An exposed leucine sits on a helix of the target, a core-binding (CB) domain-containing protein from Bradymonadaceae, with an arginine one turn away on either side. The binder is a 94-residue miniprotein that lays its sheet against this helix. All structures and binding outcomes here are computed, and none has been measured.

Target sequence: MAKENERTLAFTWYREEDYERLLDVSQEQEGLKDNYKEWLADARQAFLKYKRLGFEPTRVYLDVEEYVAWCDRRERPVNHKSREMFKEIKRQEFYRNLDKD

Starting binder: MTEEEKEELKEELKEALEKKFNVKAEIEVFEDEEEPDVKSIYIVLDGKLEFYAFIEGGEFMLRIELDGENVLVDDPEEQEKIIKEKLEELEEEQ

The binder's Phe30, Ser40 and Tyr52 gather around that leucine, target Leu48. Its acidic side chains pair with target Lys37, Arg44 and Arg59, while its Arg63 and Leu72 rest on target Ala41. Each round makes substitutions in the parent, meaning the best binder so far, and is judged against it.

## Round 1: Phe51

We begin with methionine in place of Phe51, a third-strand residue with no lasting contact with the target. The substitution is predicted to improve binding and is carried forward. Met51 stays clear of the target too, so the contacts do not explain the gain.

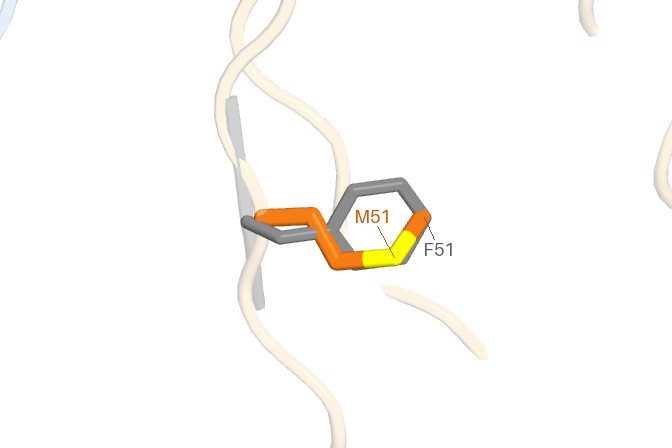
Methionine in place of Phe51, with the old side chain gray and the new one orange; target residues, blue in close-ups, are too distant to appear. The close-ups each come from a single predicted structure, whose polar contacts are dashed; a bond that most other predictions lack is treated as absent in the text.

## Round 2: Glu56, Arg63 and Leu72

This variant has leucine in place of Glu56, tryptophan in place of Arg63 and isoleucine in place of Leu72. Glu56 forms a salt bridge with target Arg44. Arg63 lies over target Ala41, pairing with its neighbour Asp42 and hydrogen-bonding to target Gln45, and Leu72 touches target Lys37 and Ala41.

Predicted binding is far weaker, and no reliable arrangement of the complex emerges. Lost charge pairs or the bulk of tryptophan could be responsible, but the effects cannot be separated.

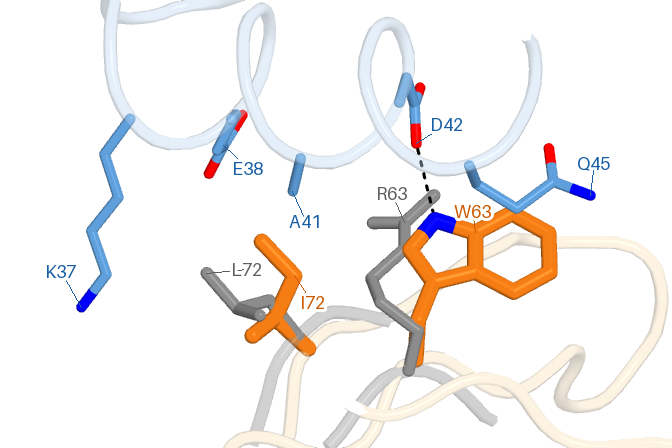
Tryptophan in place of Arg63 and isoleucine in place of Leu72, beside target Lys37, Ala41, Asp42 and Gln45.

## Round 3: Tyr52 and Phe54

Next come phenylalanine in place of Tyr52 and leucine in place of Phe54. The tyrosine rests on target Gln45 and Leu48 and hydrogen-bonds to target Arg52, while Phe54 covers target Arg44 and Leu48.

Predicted affinity falls sharply, leaving the binder's placement uncertain. These conservative-looking changes remove a hydroxyl and a flat ring, either of which may matter for the fit against the helix.

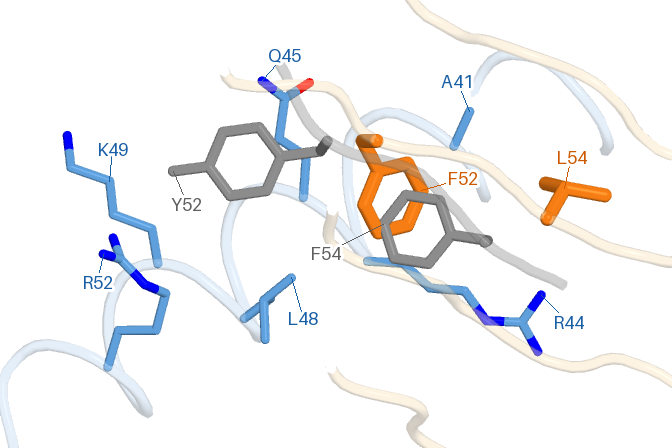
Phenylalanine in place of Tyr52 and leucine in place of Phe54, near target Arg44, Gln45, Leu48 and Arg52.

## Round 4: Loop glutamates and Tyr42

The binder takes leucine in place of both Glu31 and Glu34, asparagine in place of Glu35 and glutamate in place of Tyr42. Glu31 grazes target Lys51, Glu34 hydrogen-bonds to target Tyr61, and Glu35 pairs with target Arg44 and Arg59. Tyr42 leans on target Arg52 and hydrogen-bonds to it.

The set is predicted to destabilize the complex severely, and its contacts cannot be read with confidence. Stripping negative charge from a loop that faces arginines is a plausible cause, though losing the tyrosine may also contribute.

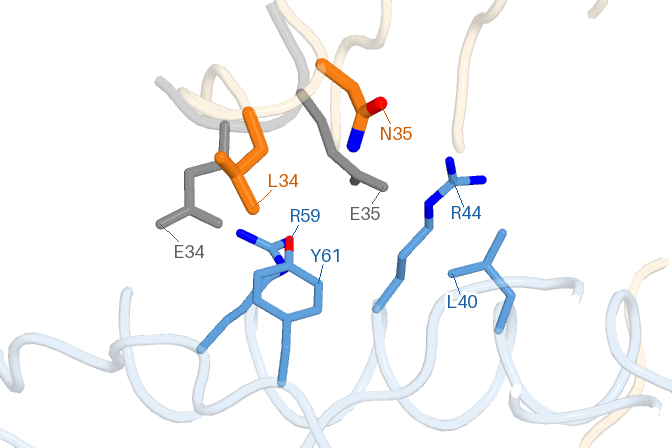
Asparagine in place of Glu35 and leucine in place of Glu34, overlaid on the parent's pose near target Arg44, Arg59 and Tyr61.

## Round 5: Asp32 and Glu35

Here the loop has tyrosine in place of Asp32 and leucine in place of Glu35. Both acids pair with target Arg59, and Glu35 also reaches target Arg44.

This is predicted to diminish binding greatly, with no convincing docked structure. Neither newcomer can balance an arginine's charge, which suggests that this patch prefers carboxylates.

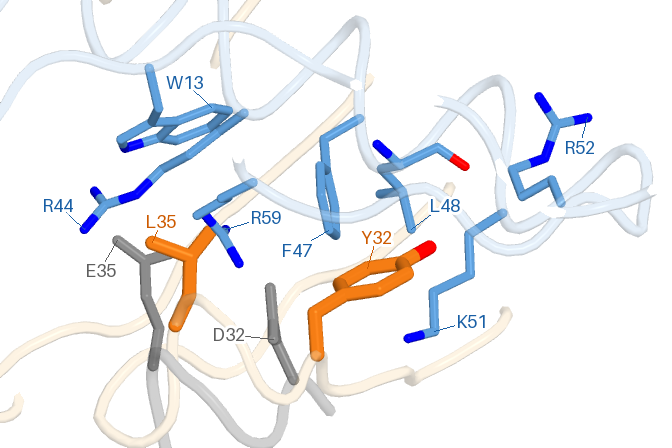
Tyrosine in place of Asp32 and leucine in place of Glu35, superimposed on the parent's pose near target Arg44, Phe47 and Arg59.

## Round 6: Val71

The only substitution is asparagine in place of Val71, on the fifth strand and without a steady target partner. Predicted affinity falls. Asn71 finds no partner either, so any explanation is indirect, such as asparagine's lower preference for strands.

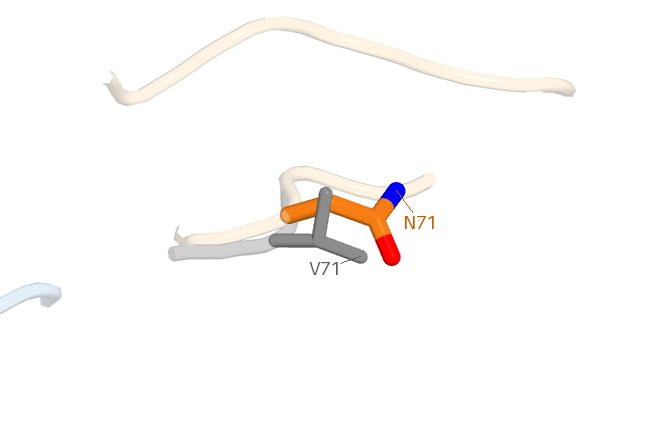
Asparagine in place of Val71, with no target residue near enough to draw.

## Round 7: Asp32, Tyr52, Phe54 and Leu72

This round combines glutamate in place of Asp32, phenylalanine in place of Tyr52, leucine in place of Phe54 and isoleucine in place of Leu72. Asp32 pairs with target Arg59, the aromatics flank target Leu48, and Leu72 meets target Lys37 and Ala41.

Predicted binding is much weaker, and the binder has no well-defined position. The aromatic changes from round 3 recur and could account for this, so we learn little about the other two.

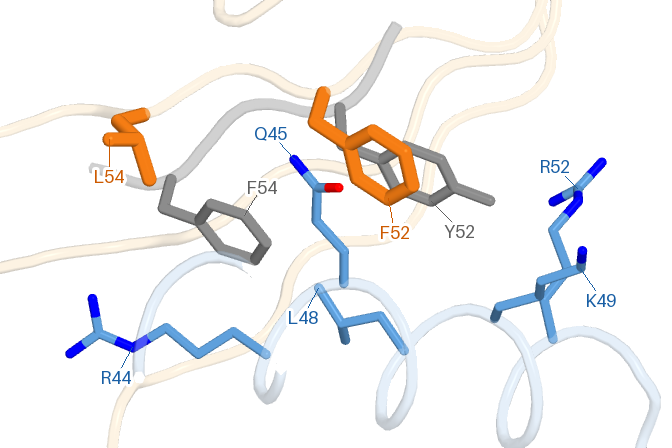
Phenylalanine in place of Tyr52 and leucine in place of Phe54, with target Arg44, Gln45, Leu48, Lys49 and Arg52.

## Round 8: Glu50

Tryptophan goes in place of Glu50, which only brushes target Arg52. The change is predicted to impair binding. Trp50 makes no lasting target contact, so the binder perhaps gives up a loose electrostatic attraction and gets no packing in return.

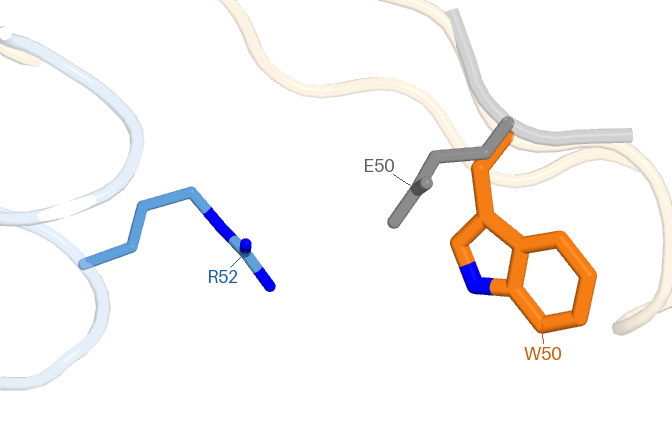
Tryptophan in place of Glu50, near target Arg52.

## Round 9: Arg63 and Asp74

Now we have leucine in place of Arg63 and valine in place of Asp74. Arg63 contacts target Ala41, Asp42 and Gln45, and Asp74 forms a salt bridge with target Lys37.

Predicted affinity rises, and this variant becomes the parent. Leu63 sits against target Ala41 and Gln45, while Val74 just skims target Lys37. The lost salt bridges appear dispensable. Leucine may suit the small nonpolar surface around the alanine, although neither substitution is tested alone.

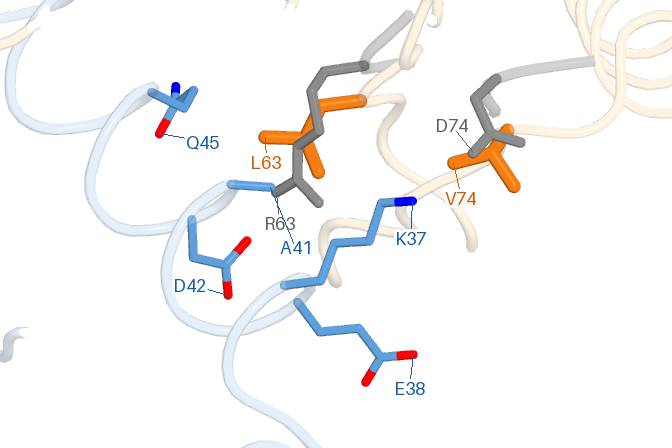
Leucine in place of Arg63 and valine in place of Asp74, facing target Lys37, Ala41, Asp42 and Gln45.

## Round 10: Phe30, Val71 and Glu93

The substitutions are tyrosine in place of Phe30, asparagine in place of Val71 and asparagine in place of Glu93. Only Phe30 steadily touches the target, at Leu48 and Arg52.

Together they are predicted to stabilize the complex, and all three are kept. Tyr30 retains the same partners, while binder Tyr42 loses its hydrogen bond to target Arg52. Asn71 was unfavorable alone, so its companions may outweigh it, or it may behave differently in this parent.

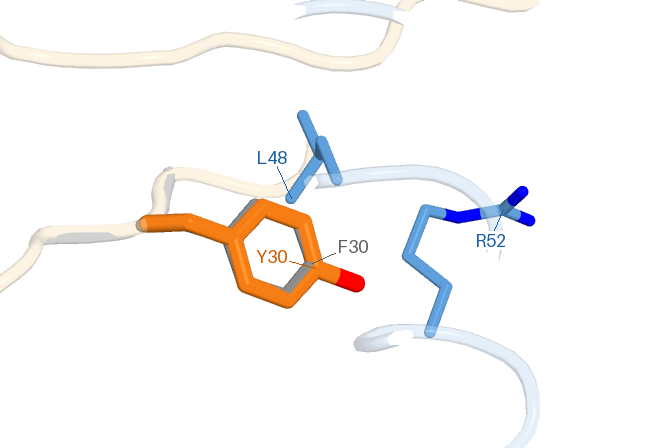
Tyrosine in place of Phe30, against target Leu48 and Arg52.

## Round 11: Met61, Glu85 and Leu90

This variant carries valine in place of Met61, lysine in place of Glu85 and alanine in place of Leu90. Met61 lightly touches target Lys37 and Arg44; the others lie on the binder's second helix, outside the interface.

Predicted binding is weaker. Val61 loses those light contacts, although binder Leu72 picks up target Glu38. The shorter side chains might loosen the binder's own packing, but the cause is unresolved.

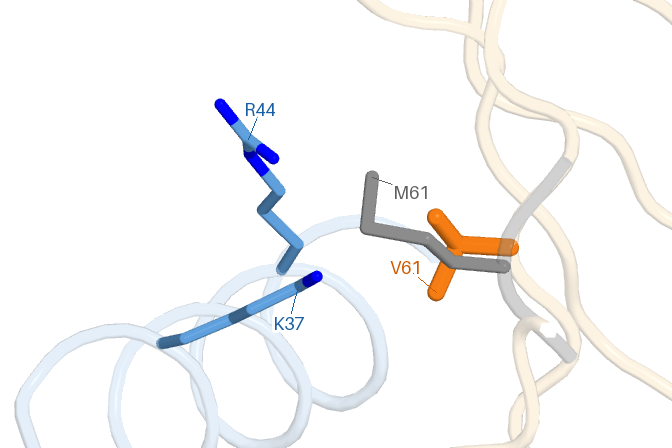
Valine in place of Met61, with target Lys37 and Arg44.

## Round 12: Tyr42

Glutamate in place of Tyr42 now appears alone, replacing a ring that lies against target Arg52. Predicted affinity falls steeply. Yet Glu42 still touches that arginine and even forms a salt bridge with it. A broad aromatic face probably serves better here than a carboxylate, which is costly to take out of water.

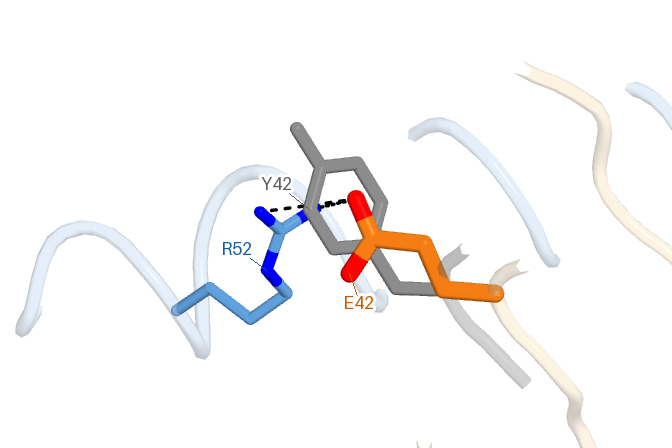
Glutamate in place of Tyr42, beside target Arg52.

## Round 13: Ser40

Aspartate goes in place of Ser40, a second-strand residue in marginal contact with target Leu48. This is predicted to impair binding severely, and no dependable binding geometry remains. The likely trouble is a charge buried beside the leucine, where a small neutral side chain fits easily.

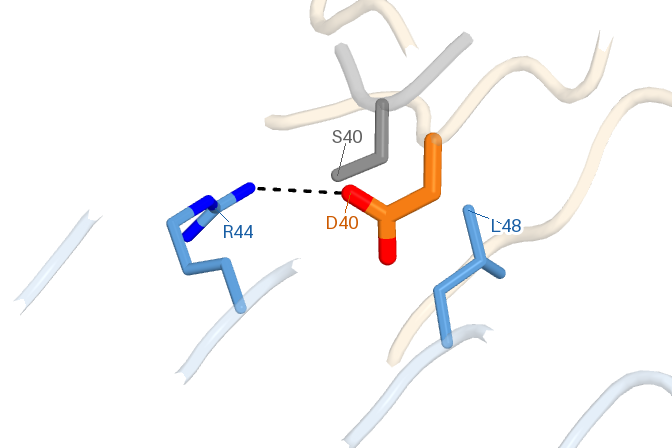
Aspartate in place of Ser40, near target Arg44 and Leu48.

## Round 14: Val38 and Tyr52

The binder receives isoleucine in place of Val38 and arginine in place of Tyr52. Val38 contacts target Arg44, and Tyr52 covers target Gln45 and Leu48.

The pair is predicted to destabilize the complex greatly, leaving its structure in doubt. Arginine would bring positive charge to an already basic surface, though the larger isoleucine could share the blame.

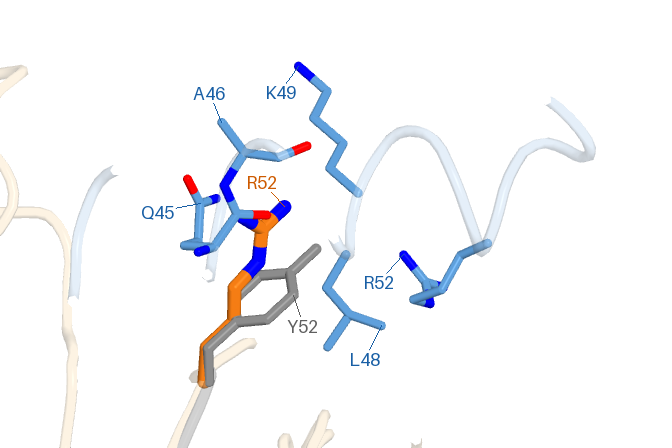
Arginine in place of Tyr52, laid over the parent's pose near target Gln45, Leu48, Lys49 and Arg52.

## Round 15: Tyr52

Lysine in place of Tyr52 changes only the residue covering target Gln45 and Leu48. Predicted binding is far weaker, again without a trustworthy placement. This time the loss belongs to one position, where a flexible cation is presumably a poor replacement for a ring on the target's leucine.

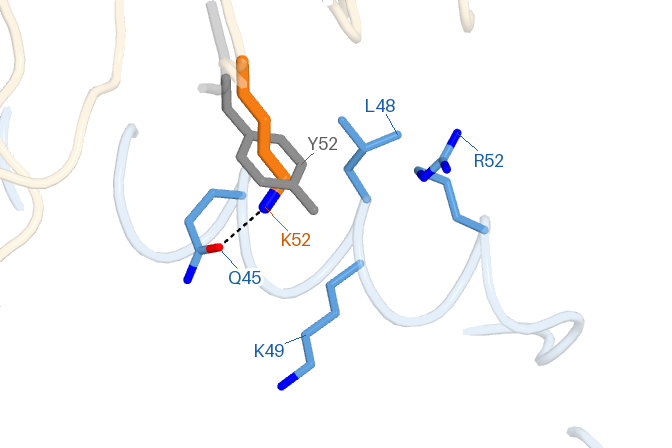
Lysine in place of Tyr52, among target Gln45, Leu48, Lys49 and Arg52.

## Round 16: Glu11, Tyr30, Lys39 and Val73

This round brings lysine in place of Glu11, tryptophan in place of Tyr30, alanine in place of Lys39 and methionine in place of Val73. Of these, only Tyr30 has steady partners, target Leu48 and Arg52.

The combination is predicted to boost binding and is retained. Trp30 keeps those partners and extends to target Lys51, while the other new residues stay off the interface. Elsewhere, binder Glu28 gains a salt bridge with target Arg52, binder Tyr52 reaches target Lys49, and binder Leu72 meets target Glu38. The larger ring is an attractive explanation, but its share is not isolated.

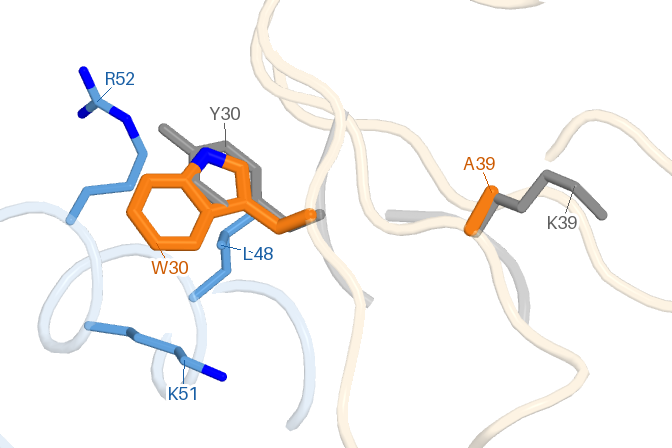
Tryptophan in place of Tyr30 and alanine in place of Lys39, with target Leu48, Lys51 and Arg52.

## What the target favors

The round 16 design is the best overall, with predicted binding far stronger than at the start. It accumulates the substitutions of rounds 1, 9, 10 and 16, with Trp30 superseding Tyr30.

Final binder: MTEEEKEELKKELKEALEKKFNVKAEIEVWEDEEEPDVASIYIVLDGKLEMYAFIEGGEFMLLIELDGENNLMVDPEEQEKIIKEKLEELEENQ

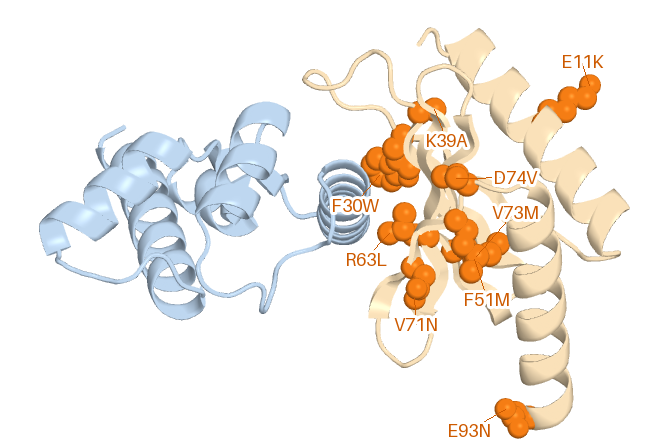
The whole final complex, with the target pale blue, the binder pale orange and side chains that differ from the start as orange spheres.

In this confidently modelled interface, the binder's Trp30, Tyr42, Tyr52 and Phe54 cover the target helix from Arg44 to Arg52. The predictions favor aromatic side chains here, with the cleanest evidence at binder positions 42 and 52, and a small neutral residue at position 40.

Around that center they favor acids: binder Asp32, Glu35 and Glu56 facing target Arg44 and Arg59, and binder Glu34 facing target Tyr61, though these were only changed in groups. Toward target Ala41, the favored design has leucines at binder positions 63 and 72, with its Asn70 hydrogen-bonding to target Asp42 and Gln45.

The predictions argue against making the acidic loop hydrophobic, putting acids at binder positions 40 or 42, or putting a cation at 52. On this basic surface, they favor rings over the exposed leucine and its neighbours, with negative charge kept to the rim.